Biochemist: The target is cold shock protein 1, from bacteria.

Its sequence is: MPNGIVLWFNTEKGYGFIKAKDGSEIFVRENAITSAGLRTLNEGQKVIFDIEMDKDPRGPSASNVVVQ

The starting nanobody is: EVQLVESGGGVVQPGGSLRLSCAASGFTFSKHTMYWYRQAAGIERELIASISPGGVARYVDSVKGRFTISRDNSENTMYLQMNSLRAEDTGLYYCARYIPVSPDDAPDGGGPIFYWGQGTLVTVSS

Co-folded model of the target and the binder:
């Protein structure tokens, strides 16, 4: 599975970006976070996730995001 | 100033091939993921492919197996090889770079900032 580091996440807006290991910037919404009890992410967190190309018109987006 | 200039569009018959180019300037091309989008008349631009700084390519299902994205960091140029073209591939093709800015840093309170080229027209018709 792709892995990366959270660039930033805005809790009030409910979205952020992950820097994937390959250098890609991946959009993430709070509803993509599947780690139990988490509704937000923090800069610098290591995550694993899937990448969806067709789910957001703004570009690639993360799904099944798990904080490591 | 960021500039992106697409070229290589044209008219081809179904089943034909075209190679698009995107010449980039005004930023460190080799450090950024680059994107191809397309827009048919009357609909929104859609993402079709991306390529990471290290050359990892991703595609939407509708073009997978037919299109190949590539980059030449020494020439600051991205390419899209389009094979087995279909009528539904007709549209304006744009290269793009976006900046994943935080809402705290963005003028409109969030969302990525996109830089686009002028587009290059691809027409697939018999």
């Amino acid at each position: 599975m792709p892995n990366g580091i959270v660039l930033w996440f805005n809790t009030e807006k409910g979205y952020g970006f992950i820097k994937a290991k390959d250098g890609s910037e991946i959009f993430v919404r709070e509803n993509a976070i599947t780690s139990a009890g988490l509704r937000t992410l923090n800069e610098g967190q290591k995550v694993i996730f899937d990448i969806e190309m067709d789910k957001d018109p703004r570009g690639p987006s993360a799904s099944n995001v798990v904080v490591q | 100033e960021v500039q992106l200039v697409e070229s290589g569009g044209g008219v081809v018959q179904p089943g034909g091939s075209l190679r698009l180019s995107c010449a980039a300037s005004g930023f460190t091309f080799s450090k950024h993921t680059m994107y191809w989008y397309r827009q048919a008349a009357g609909i929104e631009r859609e993402l079709i492919a991306s390529i990471s700084p290290g050359g990892v390519a991703r595609y939407v299902d509708s073009v997978k197996g037919r299109f190949t994205i590539s980059r030449d960091n020494s020439e600051n140029t991205m390419y899209l090889q389009m094979n087995s073209l279909r009528a539904e591939d007709t549209g304006l093709y744009y290269c793009a770079r976006y900046i994943p800015v935080s809402p705290d840093d963005a003028p409109d309170g969030g969302g990525p900032i996109f830089y686009w080229g002028q587009g290059t027209l691809v027409t697939v018709s018999s």

Where do they meet?

Structural biologist: The nanobody's CDR3 covers an aromatic patch around target W8, Y15 and F17, and CDR2 lies beside target D22. CDR1 and framework residues meet the target loop from M53 to P60. All structures and outcomes here are model predictions, untested by experiment.

Numbering is sequential along each chain, not an antibody scheme. Both chains have an R58, so I label target residues; unlabelled ones are the binder's. Each trial modifies the baseline, the best design so far.

Biochemist: What does the first change, I113->E in CDR3, do?

Structural biologist: I113 has no stable contact with the target, and the variant is about level by the score. Glutamate finds no partner either. Elsewhere, P112 gains contact with target Y15, and Y98 loses a hydrogen bond to the backbone of target E25. The start remains the baseline.

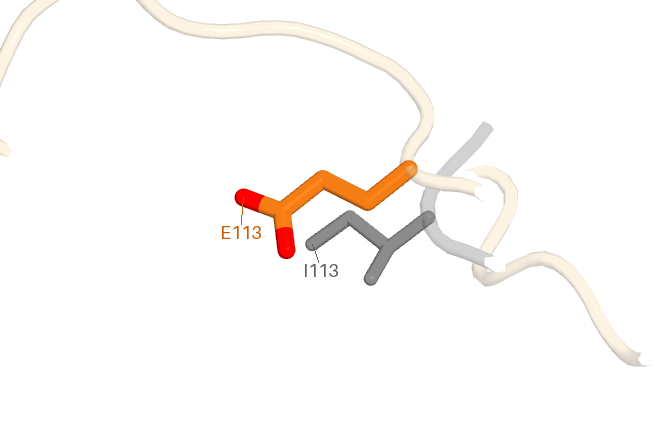
I113->E, with the old side chain gray and the new one orange; target residues, blue in close-ups, are too distant to appear. These views use one predicted model apiece and draw its polar contacts as dashes; the text counts only contacts that most of the models share.

Biochemist: And G109->D together with I113->E?

Structural biologist: G109, also in CDR3, only grazes target K13 and Y15. This pair is far more likely to bind, by the model, and becomes the baseline. D109 merely brushes target R58, but Y37 gains hydrogen bonds to the backbone of target P57 and G59, and Y98 switches its backbone partner from target E25 to target R58. P100 lets go of target W8 and F17. Since I113->E alone does little, the aspartate probably matters, perhaps by reshaping CDR3.

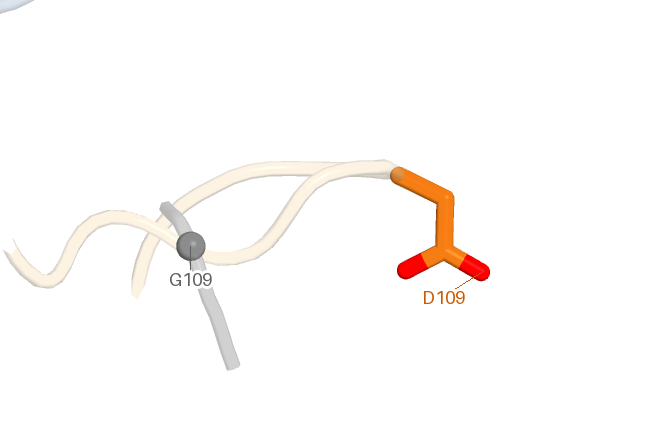
G109->D, with the old binder laid onto the new pose and no target residue near enough to draw.

Biochemist: What about binder R58->H, in CDR2?

Structural biologist: The arginine forms a salt bridge with target D22 and rests against target I51 and M53. The variant is expected to be a weaker binder. Histidine keeps the packing but drops the salt bridge, the likely cost, despite a new one between D109 and target R58.

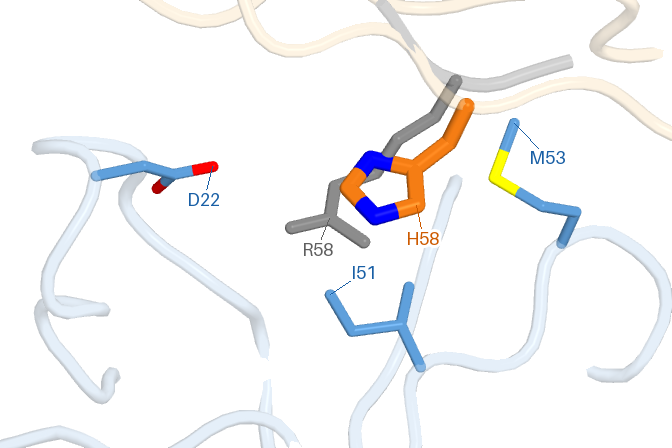
Binder R58->H beside target D22, I51 and M53.

Biochemist: How does Y35->W fare?

Structural biologist: This CDR1 tyrosine lies against target P60. With tryptophan, the design is far inferior by the score. That contact survives, but Y37 loses its bonds to target P57 and G59, and V56 leaves target D22. The larger ring may push the surfaces out of alignment.

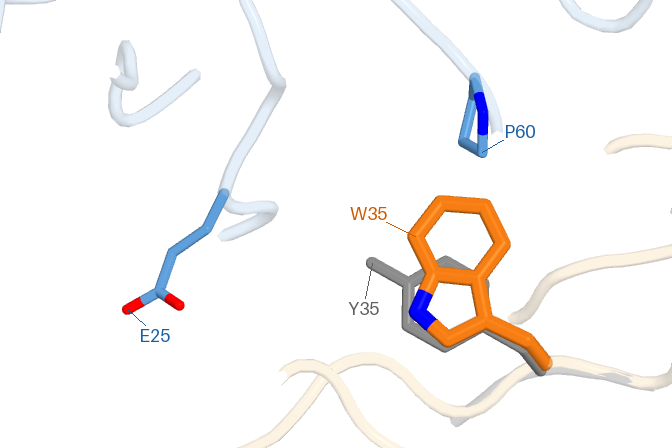
Y35->W with target E25 and P60.

Biochemist: What happens with P107->Q in CDR3?

Structural biologist: The proline's backbone hydrogen-bonds to target Y15. The change gives what is expected to be a stronger binder, and it is carried forward. Q107 only skims target K13, but A106 now meets target N10, and P112 meets target Y15. Removing proline's constraint plausibly lets the neighbouring residues settle.

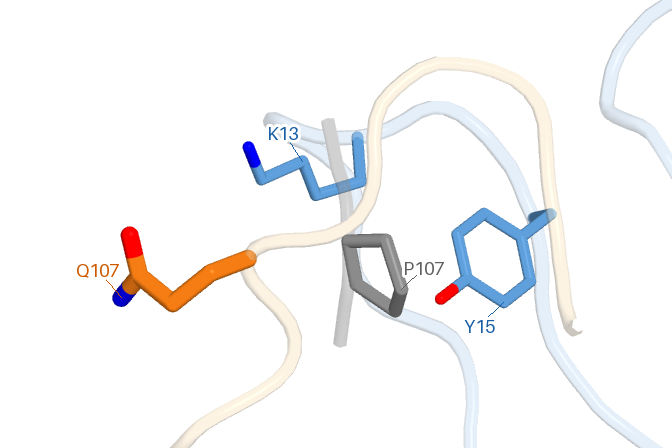
P107->Q near target K13 and Y15.

Biochemist: And F114->Y, further along CDR3?

Structural biologist: F114 sits against target R58 and G59. By the model, adding a hydroxyl makes the design much less likely to bind. Tyrosine bonds to the backbone of target R58, while Y37 and Y98 lose their bonds to that loop. The new bond seems to come at the expense of the existing network.

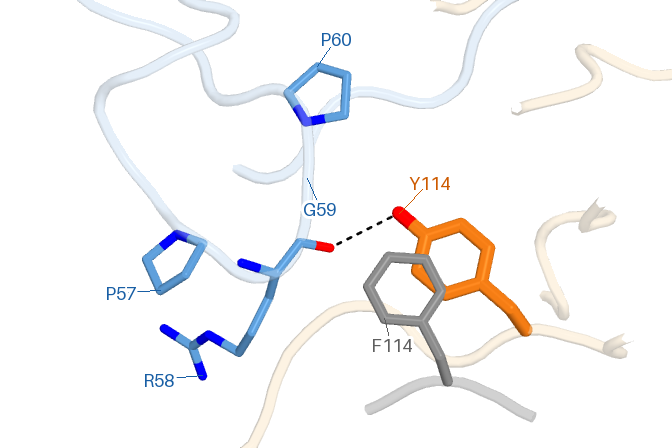
F114->Y beside target P57, R58, G59 and P60.

Biochemist: What about P103->V with D108->I?

Structural biologist: In CDR3, P103 rests on target W8, and D108 grazes target K13. A much weaker binder is expected. Neither new residue holds a contact, A106 leaves target N10, and D61 approaches the like charge of target D54. Lost packing or an altered loop shape could be responsible, but the two changes cannot be separated.

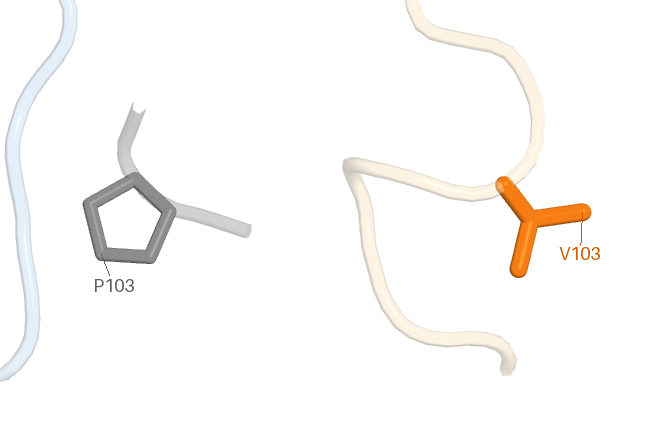
P103->V, with the old binder laid onto the new pose and no target residue within drawing range.

Biochemist: How about S52->G with P112->E?

Structural biologist: S52 in CDR2 bonds to the backbone of target D22. P112 in CDR3 nestles among target Y15, F17, F27 and R58, and its backbone bonds to that arginine. The pair is far inferior by the score. The model cannot place this variant reliably, so its contacts are unknown. A carboxylate probably suits that aromatic pocket poorly, though the glycine may contribute.

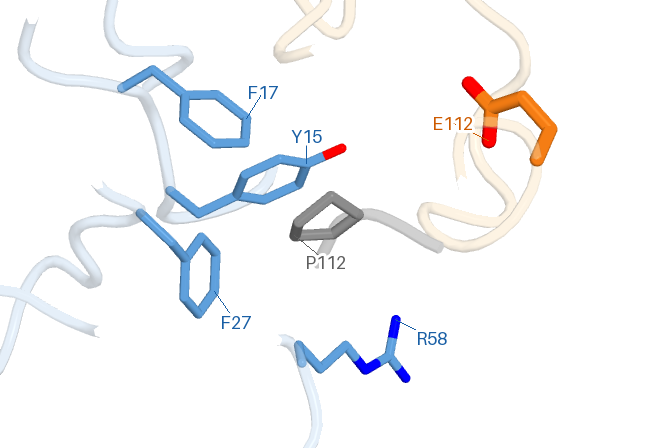
P112->E laid onto the earlier design's pose, with target Y15, F17, F27 and R58.

Biochemist: And T33->S with F114->N?

Structural biologist: T33 in CDR1 lightly touches target G23, S24 and E25, while F114 lies on target R58 and G59. This variant is less likely to bind, by the model. Serine touches the same residues, but asparagine hardly reaches target R58, and Y98 loses its bond there. I suspect the missing ring, although neither change is isolated.

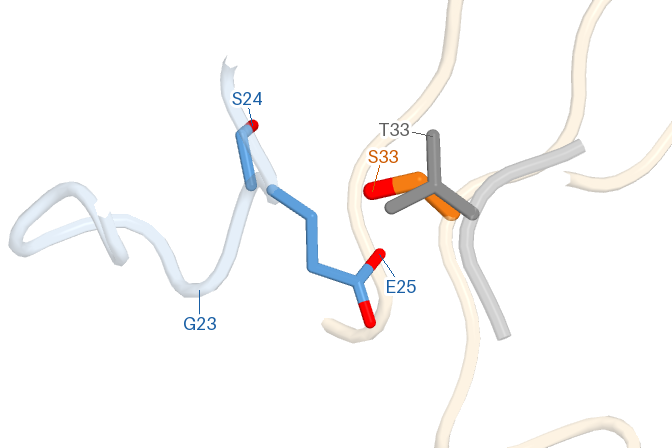
T33->S near target G23, S24 and E25.

Biochemist: What does G111->V do?

Structural biologist: This CDR3 glycine bonds through its backbone to target R58. The variant is expected to be a far weaker binder. Valine presses against the arginine without that bond, and Y37 loses its bonds to target P57 and G59. There may be too little room for a side chain.

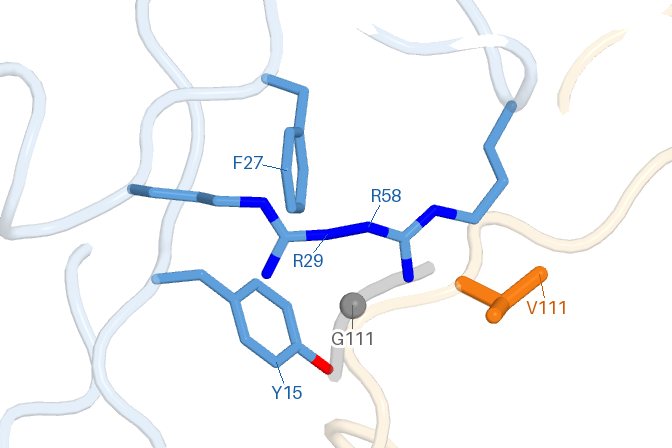
G111->V among target Y15, F27, R29 and R58.

Biochemist: And Y35->V?

Structural biologist: Replacing the ring that lies on target P60 leaves the design inferior by the score. Valine makes no lasting contact, and Y98 loses its bond to target R58. Taken with the tryptophan trial, this suggests that tyrosine is long enough to reach without crowding.

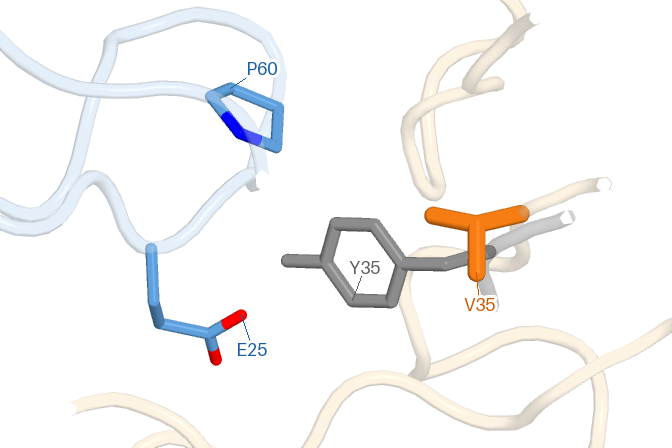
Y35->V with target E25 and P60.

Biochemist: What comes of V56->Q with A106->I?

Structural biologist: V56 in CDR2 contacts target D22, and A106 in CDR3 contacts target W8, N10 and K13. The variant is about as likely to bind, by the model, so the baseline stays. Glutamine keeps the contact with target D22, while isoleucine just brushes target E12. The alanine's contacts appear dispensable, at least in this pairing.

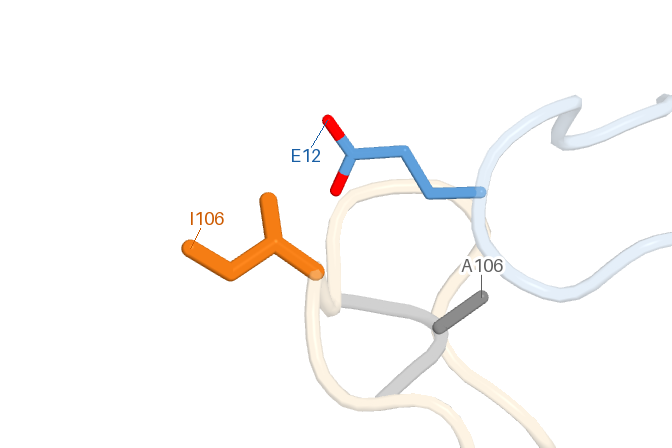
A106->I near target E12, with the old binder laid onto the new pose.

Biochemist: How does S50->L in CDR2 compare?

Structural biologist: S50 scarcely reaches target M53 and P60. The leucine variant is much inferior by the score. It packs against both, but Y37 loses its bonds to target P57 and G59, and P112 leaves target Y15. The extra bulk may wedge the target loop away.

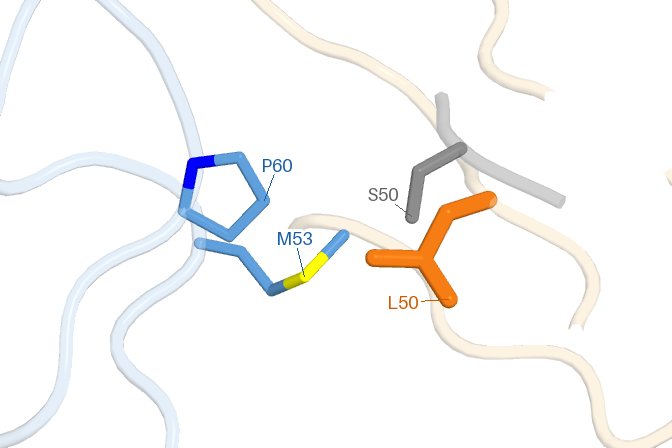
S50->L beside target M53 and P60.

Biochemist: What about G110->K combined with F114->Y?

Structural biologist: In CDR3, the backbone of G110 bonds to target R29, and F114 lies against target R58 and G59. By the model, binding is far less likely. Both new residues hydrogen-bond to target R58, while Y37 and Y98 lose their bonds to that loop. F114->Y alone does similar damage, so the lysine's effect is unclear.

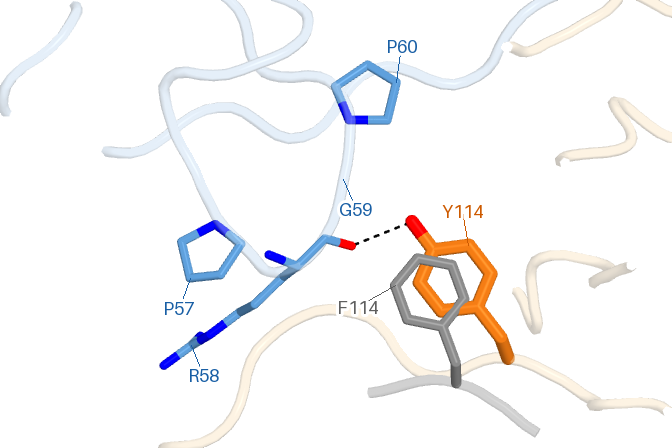
F114->Y with target P57, R58, G59 and P60.

Biochemist: And S52->D?

Structural biologist: S52 bonds to the backbone of target D22. With aspartate, the design is expected to be a much weaker binder. D52 sits against target D22, bringing two negative charges together, and V56 loses its contact there. Repulsion is the likely cause, and D61 also ends up near target D54.

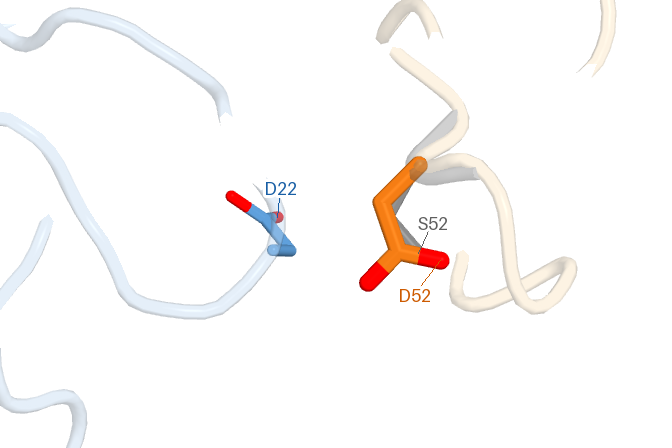
S52->D beside target D22, with the old binder laid onto the new pose.

Biochemist: What does D109->E give?

Structural biologist: D109 has only a glancing contact with target R58. Glutamate is inferior by the score. It keeps the charge and grazes target R29 and R58, while V101 gains a backbone bond to target W8. These contacts don't explain the decline.

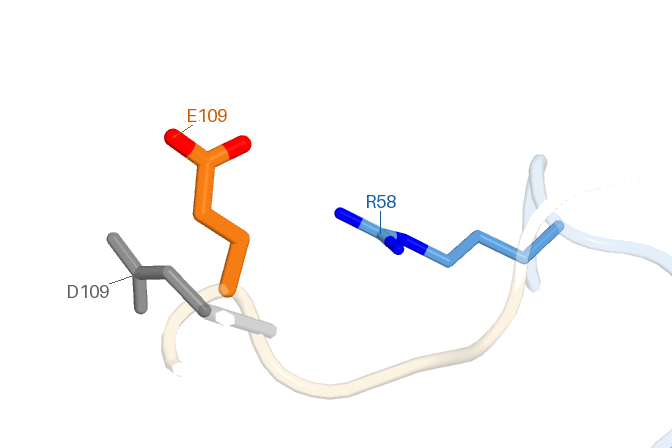
D109->E near target R58.

Biochemist: How about T33->D?

Structural biologist: T33 only skims target G23, S24 and E25. The variant is more likely to bind, by the model, and becomes the baseline. D33 packs against target S24 and hydrogen-bonds to the backbone of target E25, while S52 trades its bond to target D22 for contact with target S24. The carboxylate probably accepts a bond from a backbone amide, which would explain an acid fitting beside an acidic residue.

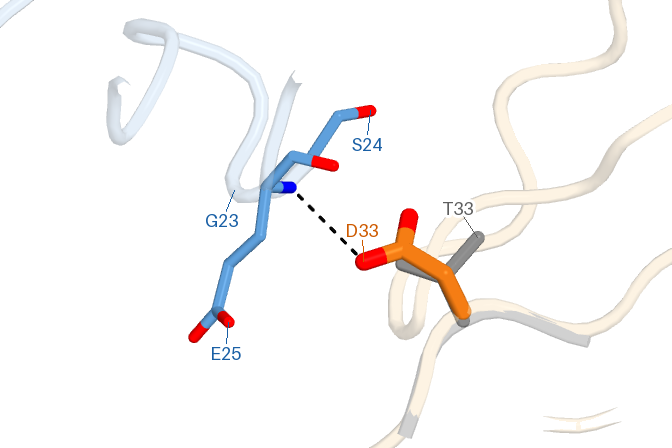
T33->D with target G23, S24 and E25.

Biochemist: What does F114->Y do on this baseline?

Structural biologist: Here F114 rests on target R58. A weaker binder is expected, though the drop is smaller than before. Tyrosine keeps that packing and bonds to the arginine's backbone, but Y37 loses its bond to target P57, and Y98 its bond to target R58. Again the hydroxyl seems to disturb its neighbours.

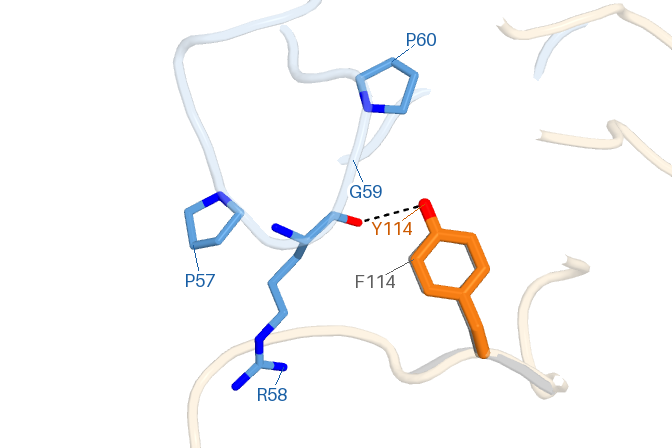
F114->Y alongside target P57, R58, G59 and P60.

Biochemist: And G111->A with F114->H?

Structural biologist: Both old residues engage target R58, G111 by a backbone bond and F114 by packing. The pair is far inferior by the score. Alanine touches the arginine without the bond, histidine packs against it and bonds to its backbone, and P112 no longer packs there. Either change could be responsible, as both echo earlier trials at these positions.

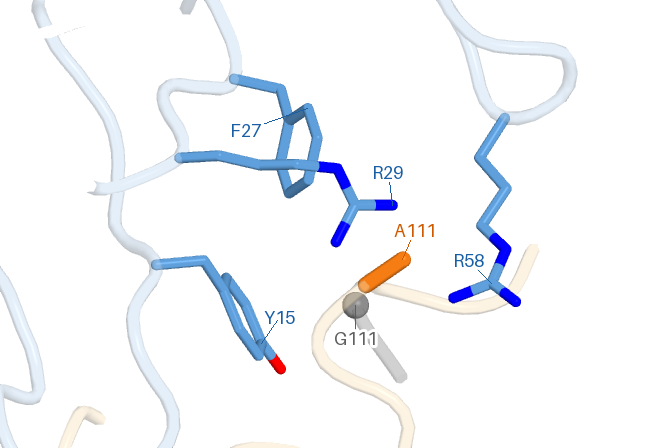
G111->A among target Y15, F27, R29 and R58.

Biochemist: Which design is best overall?

Structural biologist: The one carrying T33->D, P107->Q, G109->D and I113->E. By the model, it is far more likely to bind than the start, and its interface is predicted with confidence.

Its sequence is: EVQLVESGGGVVQPGGSLRLSCAASGFTFSKHDMYWYRQAAGIERELIASISPGGVARYVDSVKGRFTISRDNSENTMYLQMNSLRAEDTGLYYCARYIPVSPDDAQDDGGPEFYWGQGTLVTVSS

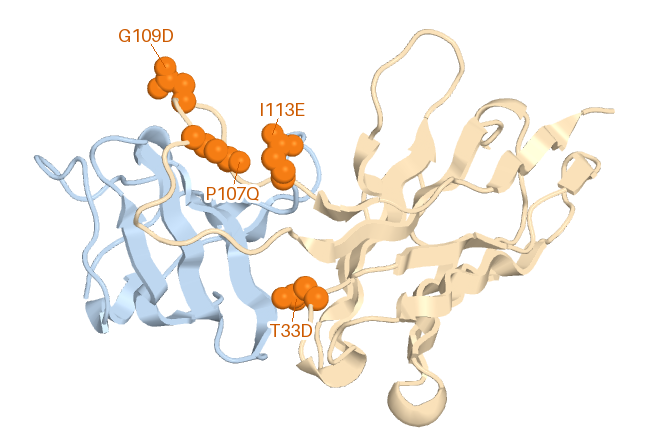
The final complex, with the target pale blue, the binder pale orange and side chains that differ from the start as orange spheres.

Biochemist: So what does this target want from a binder?

Structural biologist: The predictions favor hydrogen bonds from Y37 and Y98 to the backbone of target P57, R58 and G59. Around that loop they prefer phenylalanine at binder position 114, tyrosine at 35, a small serine at 50 and glycine at 111, with framework L47 supplying hydrophobic contact. P112 fills the pocket of target Y15, F17 and F27, and P103 covers target W8, though each proline is changed only alongside another residue.

Along target D22 to E25, they favor binder R58 for its salt bridge and aspartate at 33 for its bond to the backbone. Aspartate at 109 and glutamine at 107 seem to help indirectly, through the shape of CDR3.

They disfavor an acid at binder position 52, extra bulk at 35, 50 or 111, and polar groups at 114. A new contact tends not to pay when the existing bonds to the target's loop are lost with it.